An isoleucine on one of the target's helices sits at the center of this site, surrounded by phenylalanines and leucines from the starting binder. The target is a Type II secretion system protein GspE N-terminal domain-containing protein from Spirochaetota, possibly just one domain of it. The binder is a three-helix minibinder of 76 residues.

Target: MEELESEERIGQFLVKIGAVTQAQVEEILRIQDSRSDALFGIIAIEKGYINDEALKRYLDAKSRRGGGSEP

Starting design: MSLQEAFRRAMRSVPEEEQLAAGTRFFLRTIRELERELRERGGSMSPEERRRTRRTLRRARRLHEFLREMRREYSQ

This is the structural model for those sequences.
Amino acid sequence: MEELESEERIGQFLVKIGAVTQAQVEEILRIQDSRSDALFGIIAIEKGYINDEALKRYLDAKSRRGGGSEP
Amino acid sequence: MSLQEAFRRAMRSVPEEEQLAAGTRFFLRTIRELERELRERGGSMSPEERRRTRRTLRRARRLHEFLREMRREYSQ
Repeated sequence: MEELESEERIGQFLVKIGAVTQAQVEEILRIQDSRSDALFGIIAIEKGYINDEALKRYLDAKSRRGGGSEP
Repeated sequence: MSLQEAFRRAMRSVPEEEQLAAGTRFFLRTIRELERELRERGGSMSPEERRRTRRTLRRARRLHEFLREMRREYSQ
């Protein structure tokens, strides 16, 4: 239950920062529905959605914590 | 073969619940292999081959870090 909620948050975060599209997230979530233990990040890599620019955006966004008083 | 295709093939035989840890090890092994190639064979590589190897190494390092961050988020 909580794992699914976390993966939805990860997907929404990736869309918000421009790393993936909403359509790509929806496709990944559909695949997860048919593969009960599949993880969002693994599927994203397998489909090729996590390219160099996406990775840079994600890692840069994660390293900016603390600047906006976010945990 | 591309890094993405190599990853997909490596994960095919791994149970899905183990893929996060196995994927982390896969990229770490890839990093070590590419670093060794550049150190030991870099002088005999063409400039184009060396650039391609460095690009792949950068990708493997970033993918390794991506999976490490994912593992941290799931351990909460």

Every structure and outcome here is a computational prediction about the interface, not a measurement.

## Trial 1: R58Q

Binder R58, on helix 3, only grazes target D52. Does R58Q make a difference?

Result: The variant scores about level with the start and is not kept. Q58 makes no lasting contact, suggesting a peripheral position.

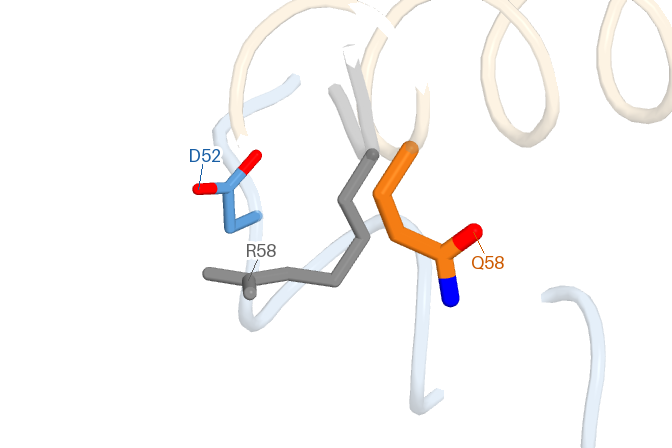
R58Q near target D52, with the old side chain gray, the new one orange and the target blue. These views use one predicted model apiece and draw its polar contacts as dashes; the text follows the consensus of the predictions, so the two can differ.

## Trial 2: Q4K

On helix 1, binder Q4 hydrogen-bonds to the backbone of target E46. What does Q4K do?

Result: Predicted affinity decreases sharply, and the binder cannot be placed reliably. Nearby target K47 might repel the lysine, but no dependable contacts show this.

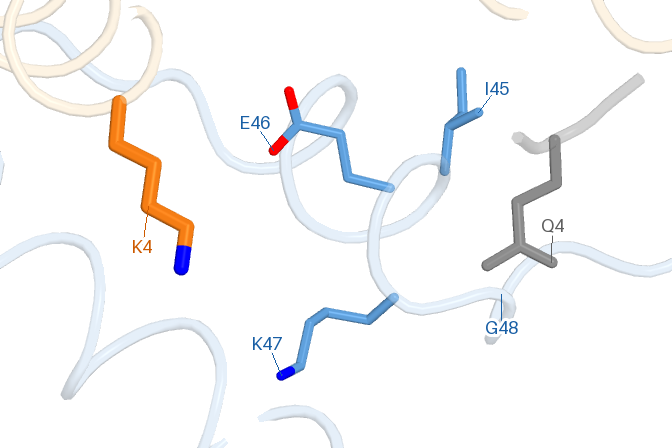
Q4K, overlaid on the earlier pose, with target E46, K47 and G48.

## Trial 3: F7Y+R8A

Also on helix 1, F7 lies against target I42, I45 and E46, while binder R8 hydrogen-bonds to the E46 backbone. How does F7Y+R8A fare?

Result: It scores below the start, with an uncertain pose. Adding a hydroxyl beside nonpolar residues or removing the arginine could be responsible.

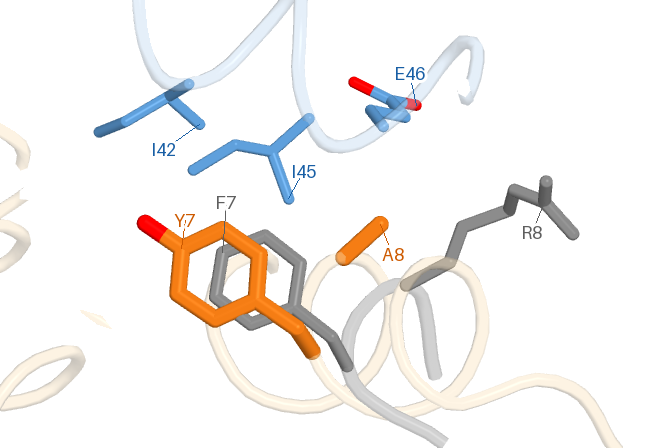
F7Y+R8A beside target I42, I45 and E46.

## Trial 4: F7L+E73R

Binder F7 covers the target's I42 and I45, and binder E73, on helix 3, forms a salt bridge with target K62. What follows from F7L+E73R?

Result: The pair is predicted to be very damaging, and no trustworthy complex emerges. Losing the ring and reversing the charge are both plausible causes.

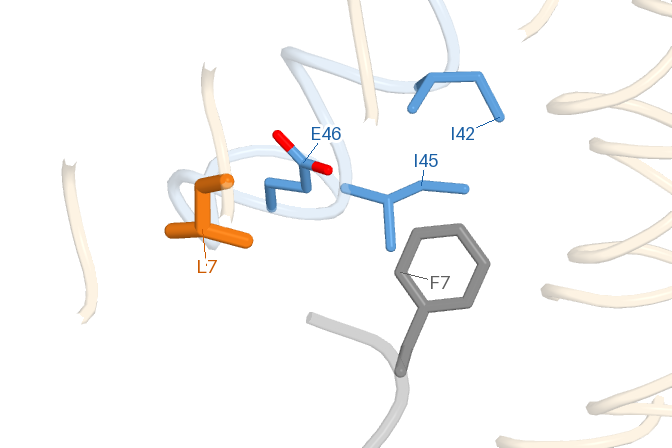
F7L, overlaid on the earlier pose, with target I42, I45 and E46.

## Trial 5: L63A

From helix 3, binder L63 touches target I45 and L55. What happens when L63A trims it to a methyl group?

Result: The mutation is predicted to diminish binding, and the binder's placement becomes doubtful. Alanine probably leaves a gap in the hydrophobic interface.

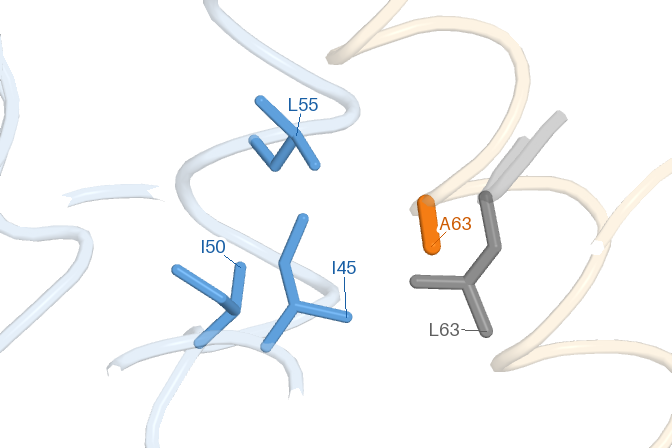
L63A near target I45, I50 and L55.

## Trial 6: F7M

The ring of binder F7 meets target I42, I45 and E46. How does the flexible, still nonpolar side chain of F7M compare?

Result: It comes out far behind in the prediction, without a settled pose. This lone mutation suggests that the patch favors phenylalanine's broad, rigid shape.

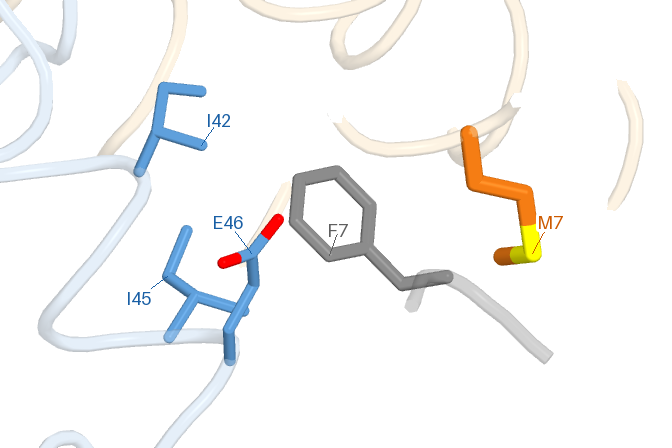
F7M, overlaid on the earlier pose, with target I42, I45 and E46.

## Trial 7: E16W+F66L

Binder E16, on helix 2, forms a salt bridge with target R35 and contacts D37 and A38. Binder F66, on helix 3, nestles among target G41, I45, I50, L55 and Y58. What about E16W+F66L?

Result: The variant scores far below the start and has no reliable placement. Tryptophan may crowd the target's loop, or leucine may underfill the space around position 66.

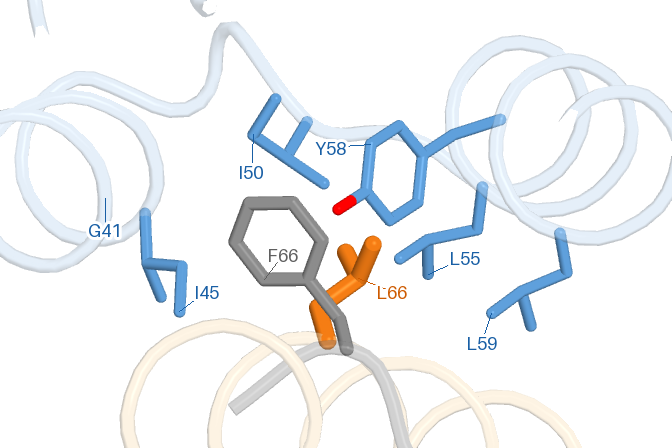
F66L, overlaid on the earlier pose, among target G41, I45, I50, L55 and Y58.

## Trial 8: Q4W+F66S

Binder Q4 bonds to the target's E46 backbone, and binder F66 sits in the hydrophobic patch. What if Q4W+F66S enlarges one and shrinks the other?

Result: Predicted affinity decreases greatly, leaving the pose unresolved. Small, polar serine seems ill suited to that patch, though tryptophan may share the blame.

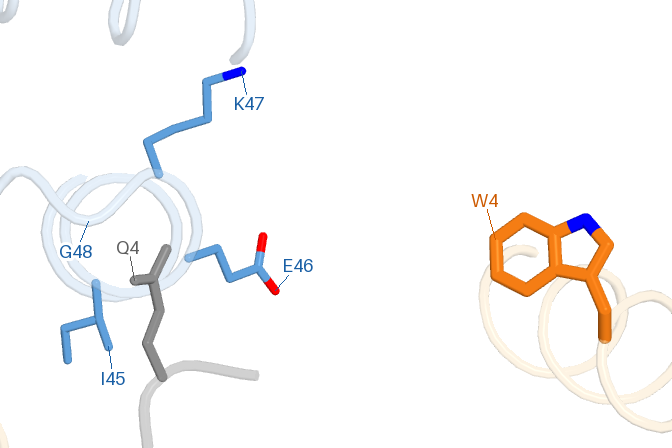
Q4W, overlaid on the earlier pose, with target I45, E46, K47 and G48.

## Trial 9: E16A+R62L

Binder E16 pairs with target R35 and hydrogen-bonds to the A38 backbone. On helix 3, binder R62 leans against target L55 and L59. How does E16A+R62L, which removes both charges, perform?

Result: It is predicted to boost binding and becomes the best design so far. A16 touches target D37, and L62 lies against target D52 and K56. Binder Q19 gains hydrogen bonds to the backbone of target D37 and L39, and binder M11 reaches target I42, although some helix 3 contacts disappear. Alanine may let the target's loop settle against helix 2, but neither mutation is tested alone.

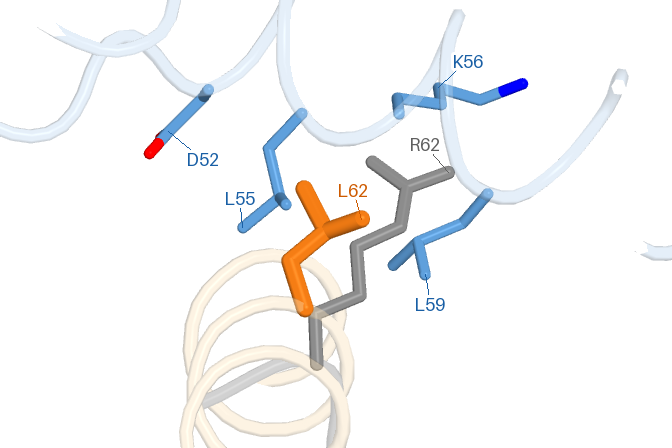
R62L among target D52, L55, K56 and L59.

## Trial 10: F7L+R72K

Binder F7 still covers target I42, I45 and E46, while binder R72, on helix 3, sits near the similarly charged target K62. What does adding F7L+R72K do?

Result: It scores far below the best design so far. The pose shifts, L7 reaches only target I45, and K72 has no stable partner. The missing ring is the likelier cause, given F7M.

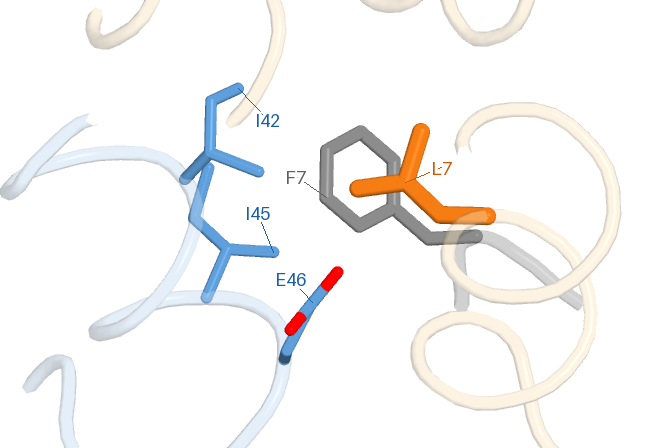
F7L beside target I42, I45 and E46.

## Trial 11: Q4N+Q19M

Binder Q4 hydrogen-bonds to the target backbone at E46, and binder Q19 does so at D37 and L39. Where does Q4N+Q19M land?

Result: It comes out far behind in the prediction, with no dependable pose. Methionine's side chain cannot replace glutamine's hydrogen bonds, and asparagine has less reach, so either may contribute.

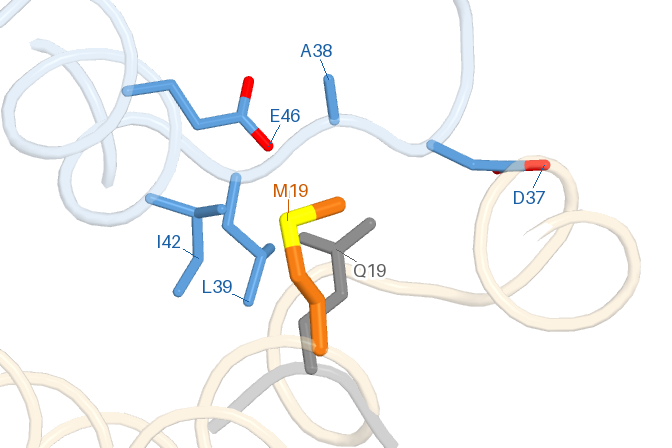
Q19M, overlaid on the earlier pose, with target D37, A38, L39 and I42.

## Trial 12: M70L+R72L

On helix 3, binder M70 contacts target I10 and G41, and binder R72 remains near target K62. What is the effect of M70L+R72L?

Result: The pair is predicted to be tolerated, with no clear change, and is not kept. L70 retains methionine's partners, which may explain the tie, while L72 makes no persistent contact.

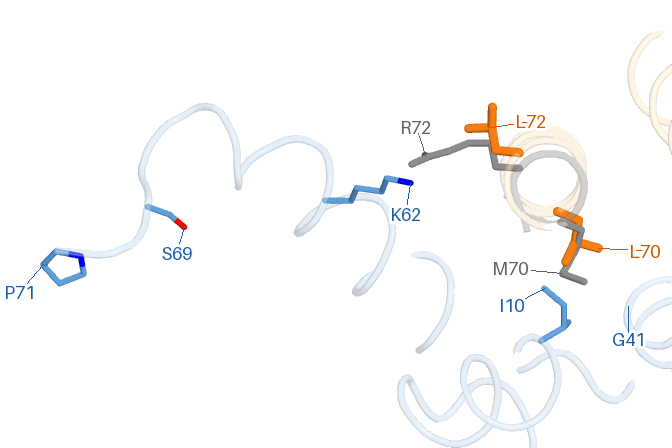
M70L+R72L with target I10, G41 and K62.

## Trial 13: H64V

Binder H64, on helix 3, has no regular partner on the target. Does H64V matter?

Result: Predicted affinity increases, and H64V joins E16A+R62L in the best design so far. V64 does not engage the target either, and binder Q4 loses its hold on target E46, so the contacts do not explain the gain.

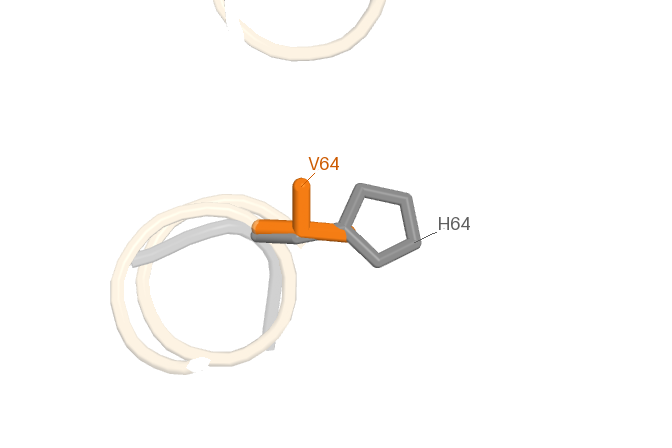
H64V, with no target residue close enough to draw.

## Trial 14: S13G+E69V

Binder S13 lies in a loop and does not engage the target. Binder E69, on helix 3, touches target Y58 and forms a salt bridge with K62. What comes of S13G+E69V?

Result: The pair is predicted to be advantageous, and both mutations are carried forward. V69 gives up the salt bridge and rests against target F13 and Y58. A nonpolar side chain may suit those rings, though glycine's flexibility could also contribute.

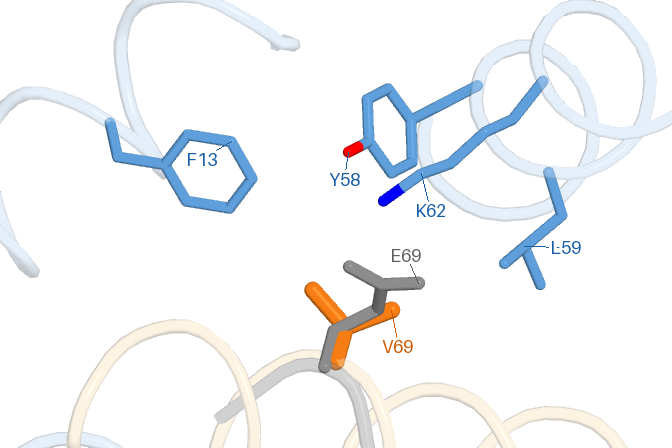
E69V among target F13, Y58, L59 and K62.

## Trial 15: R59H+M70L

Binder R59, on helix 3, just brushes target D52, and binder M70 now contacts target I10, F13, L14 and G41. How does R59H+M70L compare?

Result: It is predicted to diminish binding greatly. H59 touches target N51 and hydrogen-bonds to D52, but L70 misses target F13 and L14, and binder V69 also loses F13. Leucine may cost more than in trial 12 because methionine now has more partners, although histidine could also be responsible.

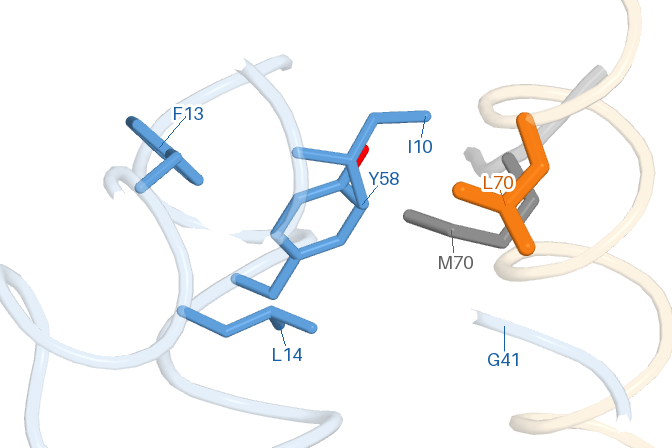
M70L near target I10, F13, L14 and G41.

## Trial 16: M70Y

Binder M70 spans target I10, F13, L14 and G41. What happens when M70Y puts a ring there?

Result: The variant scores below the best design so far. Y70 keeps target I10 and G41 and hydrogen-bonds to the G41 backbone, but loses F13 and L14. Flexible methionine probably fits this nonpolar surface more closely.

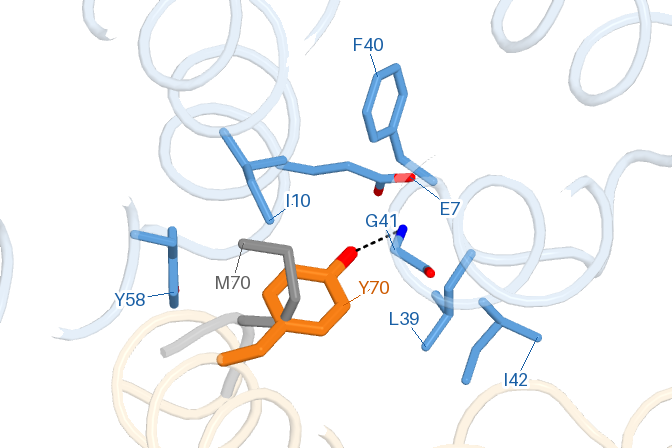
M70Y near target I10, L39, F40 and G41.

## The final design

The overall best carries S13G+E16A+R62L+H64V+E69V. It scores far above the start, and its interface is predicted with confidence.

Final design: MSLQEAFRRAMRGVPAEEQLAAGTRFFLRTIRELERELRERGGSMSPEERRRTRRTLRRARLLVEFLRVMRREYSQ

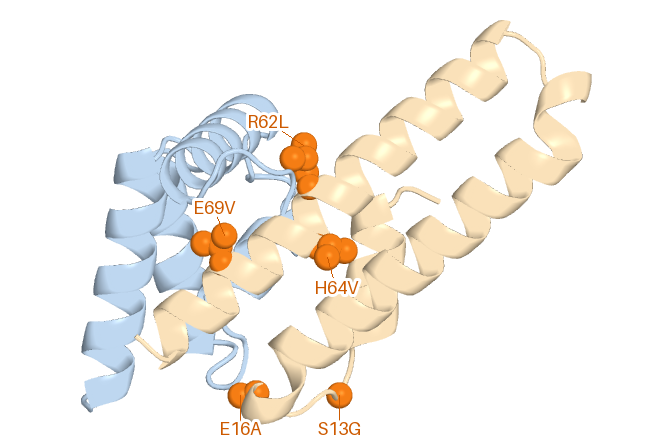
The final complex, with the target pale blue, the binder pale orange and the side chains that differ from the start as orange spheres.

What does this target want from a binder? The predictions favor a hydrophobic center around target I45, built from binder F7, F27, L63, F66 and L67. Single mutations support phenylalanine at 7 and leucine's bulk at 63. The evidence for F66 comes only from paired mutations, and F27 and L67 are untested. Nearby, flexible M70 is favored for reaching target I10, F13 and L14.

At the rim, the predictions favor nonpolar residues at binder positions 62 and 69 and small ones at 13 and 16, all introduced in pairs, along with valine at 64 for reasons the contacts leave open. Polar anchors complete the modelled interface: binder Q19 bonds to the target's loop backbone, binder E73 pairs with target R9, and binder Y74 bonds to target E7 and the F40 backbone.

The predictions argue against replacing F7, shrinking the central hydrophobic side chains, putting lysine at position 4, or trading the nonpolar contacts of M70 for a hydrogen bond.